Client: The target is bacterial ketosteroid isomerase: MTNLEKSTTLLKQAYAAFNARDMEGALSTMHADVEWPNGMEGGTVHGHEGVREYWTRQWGMINPHVGPVSFELDSSGSVVVGVHQVVRDLSGKILLDRMVQHVYSVKEGLIQSMTIRD

The starting design is a 73-residue minibinder: NEEEGAELDEEQKKRRGKRVRALMDKIARKAKENGVANADRLLRLYVRAQRFERIILRGRSTKEKELAKEVDQ

The two are predicted to dock like this:
């Protein structure tokens, strides 16, 4: 498999786990020192414990769904994912329905960092 | 404009909680109306309002009037 194909498989696994609220399944796709954006409150969180604490809080406040629709390498070797993002409140009302880009650094078969673009 | 974190009695919890829920409804309506340009900002404000509601229900004050001003910007 190409590096892009391997990263695509990894990232599809990460998105599926997140959408299923499978915390440990999603964390298993990430390096122990992962850097992850706090899209809800600003800034970044670090490591599995930082991500776990953030997602636990997030899922108690909003109901996000992230659907990957495209995967490409950029010129720096990052993986750019086109994402259909739907965020609902806990009653099911849509707060956000948009396309966004997630830009990943994948190192040694695991997610090292992500940034949100657009 | 009460001090952030101050203890609230039961009437204050009810009144301020109602105010914050109204703010959450307002933010959700604005999010449906405004499209992509304000989406991240409005989501962030919604989450802050939710946190304020939870703090108020636990009997602690918040700066919800200041948050309401940010929503109107």
């Amino acid at each position: 498999m190409t590096n892009l194909e391997k990263s695509t498989t990894l990232l599809k696994q990460a998105y599926a786990a997140f959408n299923a609220r499978d915390m440990e399944g999603a964390l298993s796709t990430m390096h122990a020192d992962v850097e992850w954006p706090n899209g809800m409150e600003g800034g970044t969180v670090h490591g599995h414990e930082g991500v776990r604490e953030y997602w636990t809080r997030q899922w108690g406040m909003i109901n996000p769904h992230v659907g990957p629709v495209s995967f490409e390498l950029d010129s720096s070797g990052s993986v750019v994912v086109g994402v259909h993002q739907v965020v609902r409140d806990l009653s099911g009302k849509i707060l956000l329905d948009r396309m966004v880009q997630h830009v990943y650094s994948v190192k040694e078969g695991l997610i090292q960092s992500m940034t949100i673009r657009d | 404009n009460e001090e952030e974190g101050a203890e609230l009695d039961e009437e204050q919890k009810k009144r301020r909680g109602k105010r914050v829920r109204a703010l959450m409804d307002k933010i959700a309506r604005k999010a449906k109306e405004n499209g992509v340009a304000n989406a991240d900002r409005l989501l962030r404000l919604y989450v802050r309002a939710q946190r304020f509601e939870r703090i108020i229900l636990r009997g602690r004050s918040t700066k919800e009037k200041e948050l309401a001003k940010e929503v109107d910007q």

What does the site look like?

Consultant: On the target, strands supply V87 and the run from L95 to M99, which includes L96 and the charged R98. R57 and M61 are helical, while G39, M40, E41, I62, D89, K93 and D118 lie in loops. Every structure and binding verdict here comes from computation, with nothing measured. Each variant is built on and compared with the incumbent, the best design so far. Initially that is the starting design, which has no reliable pose on the target.

Client: Should I expect A37D with R51Q to leave binding intact, or change it?

Consultant: Change it, for the worse, according to the prediction. The binder gains an acid in a loop and loses a positive charge on helix 2. Neither design is placed reliably, so contacts cannot explain the drop.

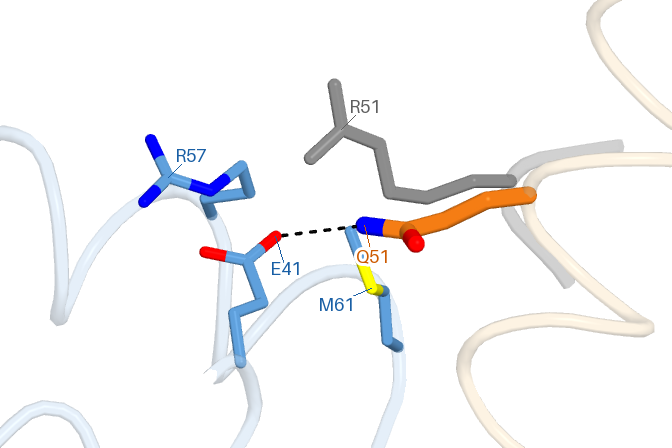
R51Q with target E41, R57 and M61; close-ups show the old side chain in gray, the new in orange and target residues in blue. Dashes in these pictures mark polar contacts in a single prediction; some don't hold up in repeat predictions, and the text doesn't count them.

Client: Is A39L deleterious to binding?

Consultant: Yes, it is predicted to be deleterious. Leucine adds bulk on the binder's helix 2, but with the pose uncertain before and after, crowding is only a guess.

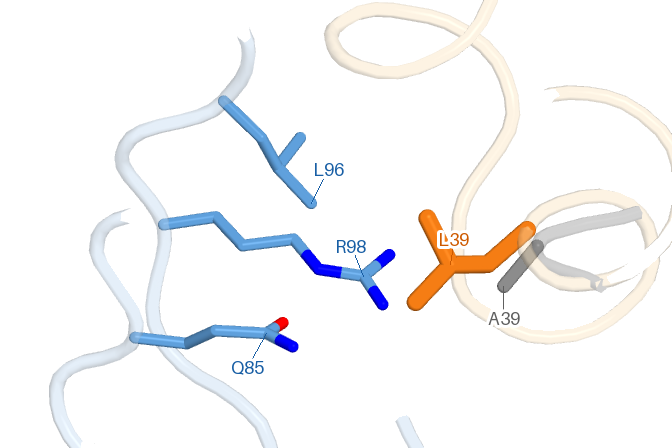
A39L, with the old binder laid onto the new pose, beside target Q85, L96 and R98.

Client: How's binding affected by R54Q?

Consultant: It isn't, really, in the model. A neutral amide replaces a positive charge on helix 2, and the binder still finds no convincing placement. The starting design stays.

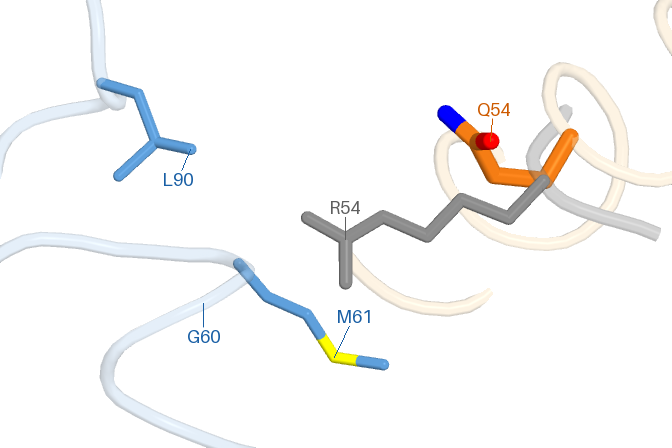
R54Q with target G60, M61 and L90.

Client: Comment on whether V47H favours or disfavours binding.

Consultant: It disfavours predicted binding. A small hydrophobic side chain on helix 2 becomes a larger, more polar ring, though neither version has a trustworthy interface to interpret.

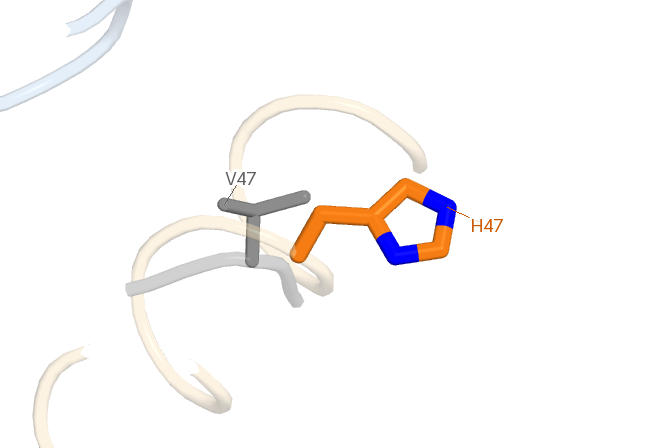
V47H, with the old binder laid onto the new pose and no target residue close enough to draw.

Client: Should I expect A6V to preserve binding, or change it?

Consultant: Expect it to leave binding intact. This binder loop position has no dependable placement as alanine and makes no steady target contact as valine. The mutation is not kept.

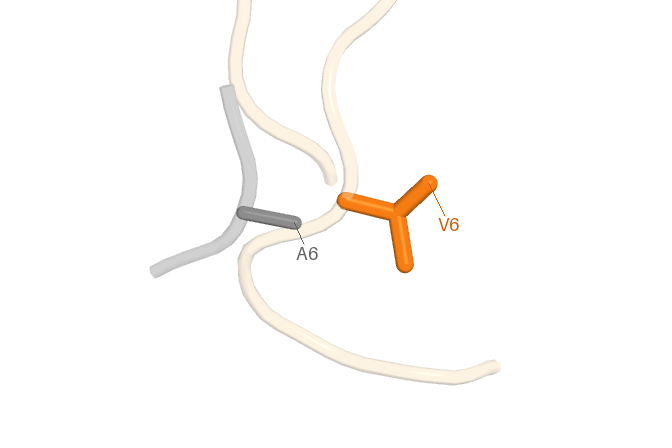
A6V, with no target residue near enough to show.

Client: Is R44W with Y46M deleterious?

Consultant: Yes, deleterious to modelled binding. Helix 2 trades a charge for a bulky ring, and a ring for a flexible chain. Both poses are uncertain, and I cannot separate the two effects.

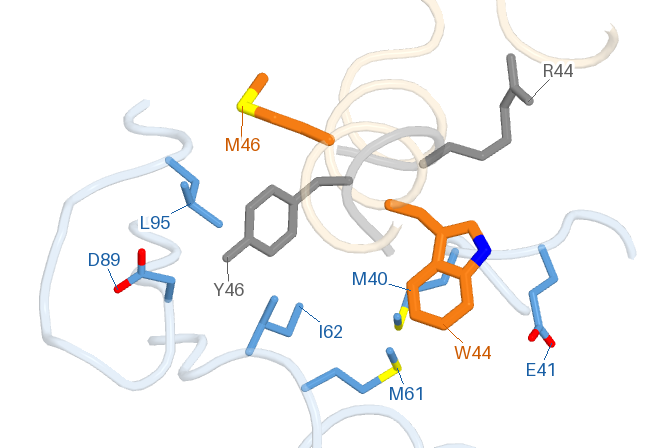
R44W and Y46M with target M40, E41, M61, I62, D89 and L95.

Client: How's binding affected by A31F with V36N?

Consultant: Positively, in the prediction, and this becomes the incumbent. Where there was no credible pose, binder F31 on helix 1 now rests on target L95 and L96, and binder N36 in the loop lies against target R98. Covering two leucines with a hydrophobic ring plausibly helps anchor the binder, but the credit belongs to the pair.

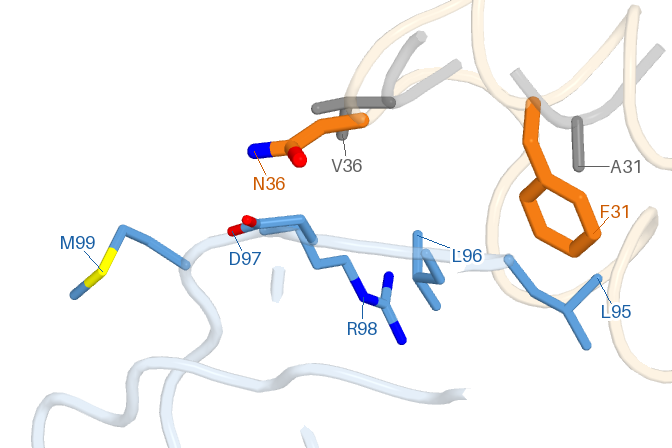
A31F and V36N with target L95, L96, D97, R98 and M99.

Client: Comment on whether V47I with R51I favours or disfavours binding.

Consultant: It disfavours computed binding. On helix 2, binder I47 keeps valine's contacts with target M40 and M61 and adds I62. Binder I51 still touches target M61, but loses arginine's salt bridge to E41, along with its proximity to the like-charged R57. The lost bridge may outweigh the extra packing and reduced repulsion, although neither mutation is tested alone.

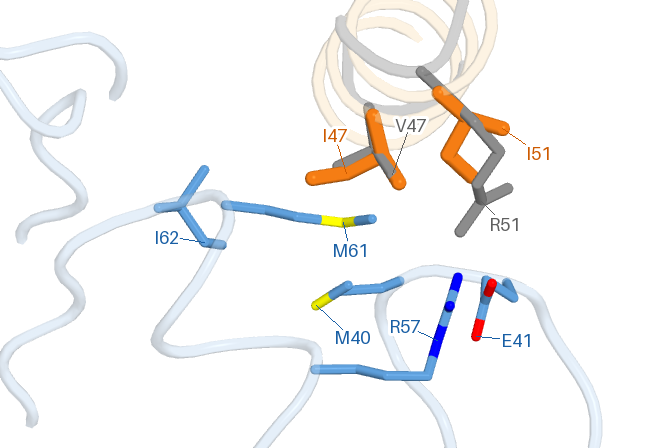
V47I and R51I with target M40, E41, R57, M61 and I62.

Client: Should I expect N36W, R44Q and R54A together to leave binding intact, or change it?

Consultant: Expect a change for the better; all three carry forward. Binder W36 extends the loop's contact from target R98 to L96 and D97, with a hydrogen bond to the D97 backbone. On helix 2, Q44 lies against target M40 and E41 as arginine did. Binder A54 gives up a hydrogen bond to the target's G60 backbone and has no lasting contact. That bond seems dispensable here, but no single mutation can claim the gain.

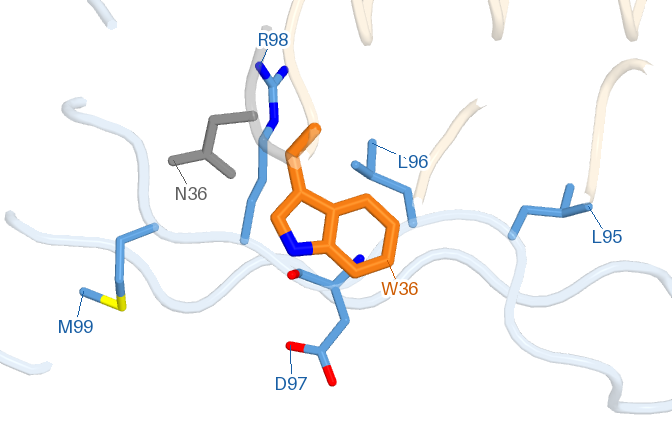
N36W with target L95, L96, D97, R98 and M99.

Client: Is Q50V deleterious to binding?

Consultant: No; it is predicted to be advantageous, and it joins the incumbent. Binder Q50 on helix 2 touches target M61 and hydrogen-bonds to its backbone, whereas valine keeps only the packing. A compact hydrophobic group probably suits that methionine better than a flexible amide, which must shed water to make its bond.

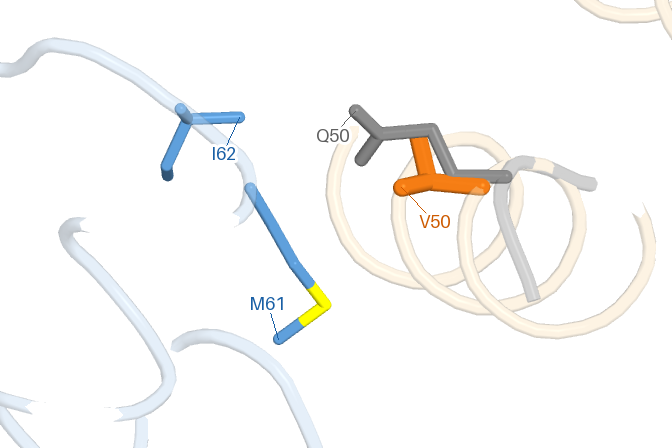
Q50V with target M61 and I62.

Client: How's binding affected by A28M with F31W?

Consultant: Negatively, and the predicted loss is large. On the incumbent's helix 1, A28 grazes target L95 while F31 covers L95 and L96. With both enlarged, the binder no longer has a reliable pose. Space over those leucines may be limited.

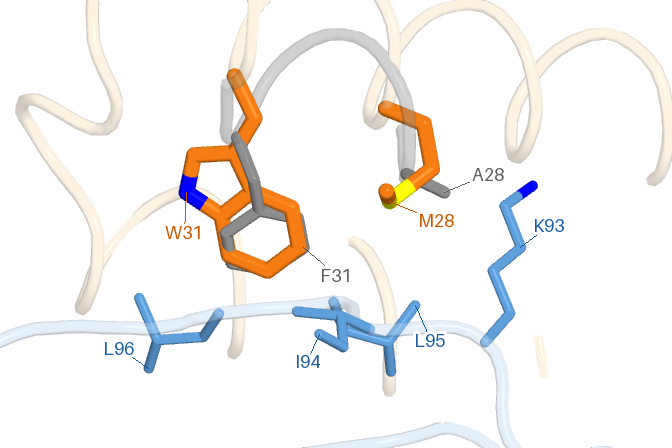
F31W and A28M with target K93, I94, L95 and L96.

Client: Comment on whether W36P with A37I favours or disfavours binding.

Consultant: It does neither in the model, so the incumbent stays. Proline loses tryptophan's packing on target L96 and D97 and the backbone hydrogen bond, and only brushes R98. Binder position 37 makes no steady contact either way. The contacts don't explain the tie, which suggests that tryptophan contributes less than its footprint implies.

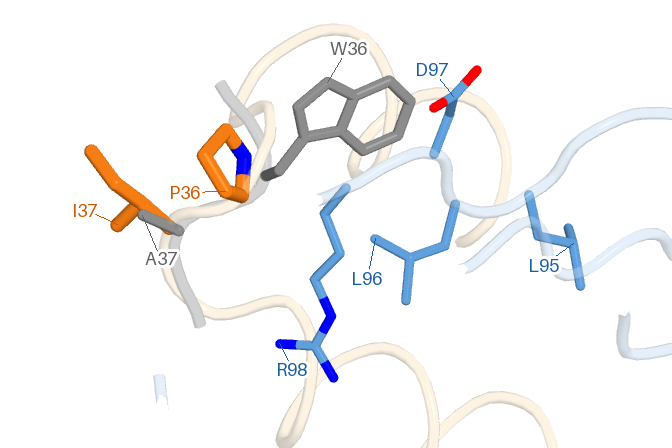
W36P and A37I with target L95, L96, D97 and R98.

Client: Should I expect F31L with W36N to leave binding intact, or change it?

Consultant: Change it, for the better, by the prediction, giving a new incumbent. Binder L31 keeps target L95 but lets go of L96, and the restored N36 touches only target R98. Elsewhere, binder Q44 gains a hydrogen bond to the backbone of target G39. The smaller side chains may let the whole binder settle more favourably.

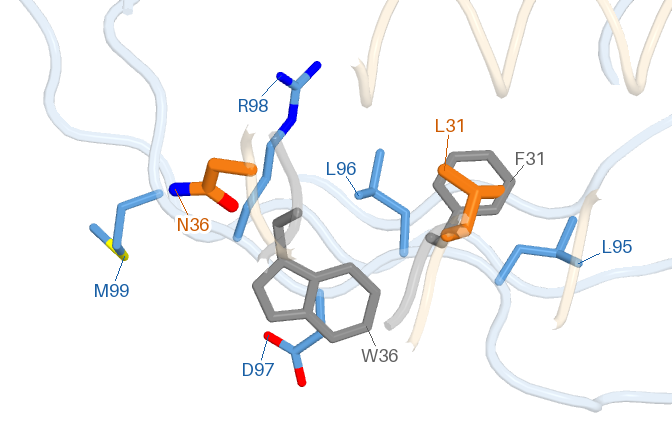
W36N and F31L with target L95, L96, D97, R98 and M99.

Client: Is L31S with N36E deleterious?

Consultant: Yes, severely so for predicted binding. Serine replaces hydrophobic packing on target L95 with a hydrogen bond to its backbone. Binder E36 lies against target R98 without forming a salt bridge, and binder R51 is no longer close to target R57. I infer that neither the new bond nor the eased repulsion repays the lost packing, though the glutamate may also cost something.

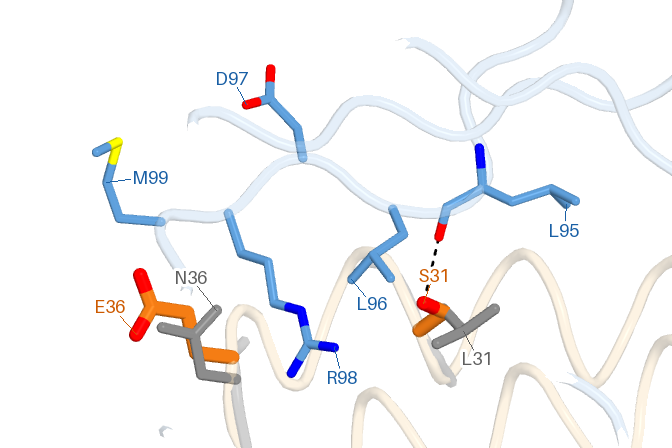
N36E and L31S with target L95, L96, D97, R98 and M99.

Client: How's binding affected by A39V with Y46M?

Consultant: Very negatively, as computed. On the incumbent's helix 2, A39 sits against target L96 and R98, and Y46 against target I62 and L95. The variant has no dependable pose. Valine might crowd a tight spot, or methionine might fail to replace the ring's flat surface. Both ideas fit the earlier variants containing A39L or Y46M.

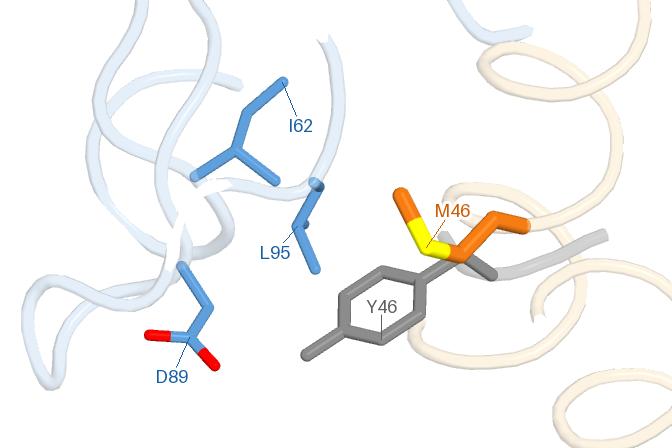
Y46M with target I62, D89 and L95.

Client: Comment on whether Q44W with Y46F favours or disfavours binding.

Consultant: It strongly disfavours modelled binding. Binder W44 still meets target M40 and E41 but loses the hydrogen bond to the G39 backbone. Binder F46 keeps target I62 and L95 and also touches D89, with no hydroxyl to offer that acid. Losing either polar group could matter, even though the packing partners remain.

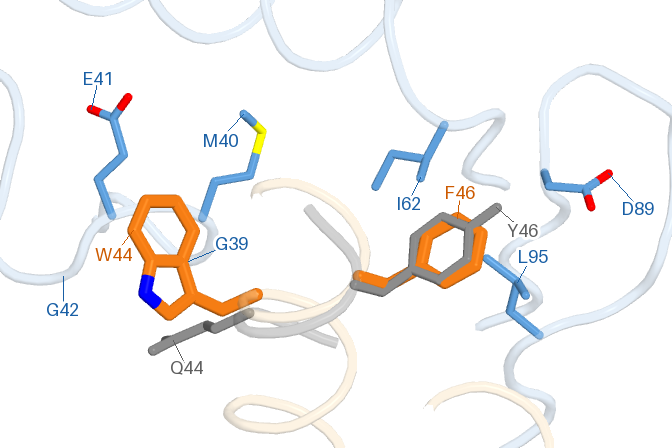
Y46F and Q44W with target G39, M40, E41, G42, I62, D89 and L95.

Client: Should I expect A28F to leave binding intact, or change it?

Consultant: Expect a change for the worse. Alanine on helix 1 only skims target K93 and L95, while phenylalanine presses against both. The added contact doesn't itself explain the loss; perhaps the ring disturbs how the helix sits.

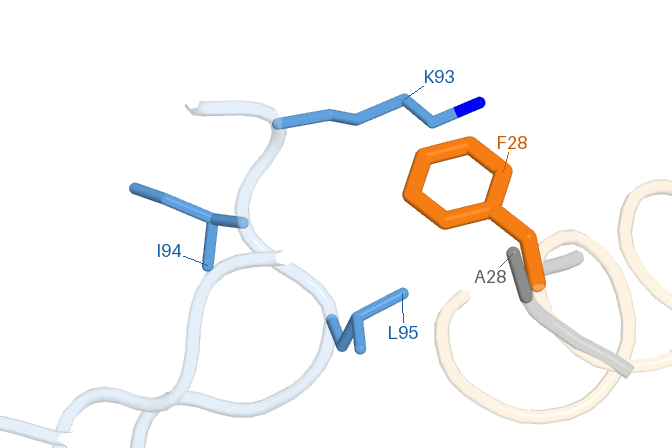
A28F with target K93, I94 and L95.

Client: Is L31G with L43V deleterious?

Consultant: Yes, the prediction is far worse. Binder G31 scarcely reaches target L95, and position 43 on helix 2 switches from target V87 to L96. A new salt bridge from binder D25 to target K93, and contact between binder Y46 and target D89, do not compensate. Shortening both leucines probably weakens the hydrophobic fit, and glycine may also loosen helix 1.

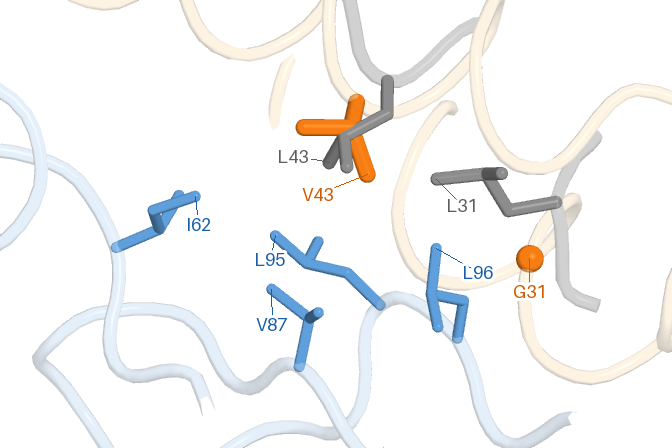
L43V and L31G with target I62, V87, L95 and L96.

Client: Which design comes out best overall?

Consultant: The one carrying A31L, V36N, R44Q, Q50V and R54A relative to the start. It ranks far above the starting design and has a confidently predicted interface. Its sequence is: NEEEGAELDEEQKKRRGKRVRALMDKIARKLKENGNANADRLLQLYVRAVRFEAIILRGRSTKEKELAKEVDQ

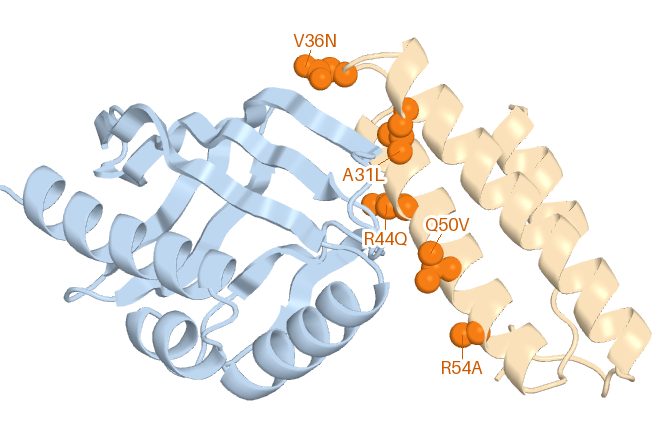
The whole final complex, with the target pale blue, the binder pale orange and side chains that differ from the start as orange spheres.

Client: So what does this target want from a binder?

Consultant: The predictions favour hydrophobic side chains sized to fit, mostly along helix 2. Binder L43 meets target V87, binder Y46 meets target I62 and L95, and binder V47 and V50 share target M61, with V47 also reaching M40. From helix 1, L31 covers target L95. Among the gains, only valine over glutamine at position 50 is isolated by a single mutation. Small residues are preferred at binder positions 28 and 39, where every enlargement tried ranks lower.

Around that packing, the favoured design places polar groups: binder Q44 bonds to the target's G39 backbone, and binder N36 rests on target R98. Binder D40 forms a salt bridge with that arginine while lying near the like-charged target D118, though no variant tests it. Binder R51 remains despite its closeness to target R57, and both variants that replace it fare worse, each alongside another mutation.

With the same caution about paired mutations, the predictions argue against glycine, serine or tryptophan at binder position 31, a shorter side chain at 43, tryptophan at 44 and replacing the tyrosine at 46. Avoid histidine at 47, too, and avoid adding bulk merely to touch more of the target, since a larger footprint does not reliably improve predicted binding here.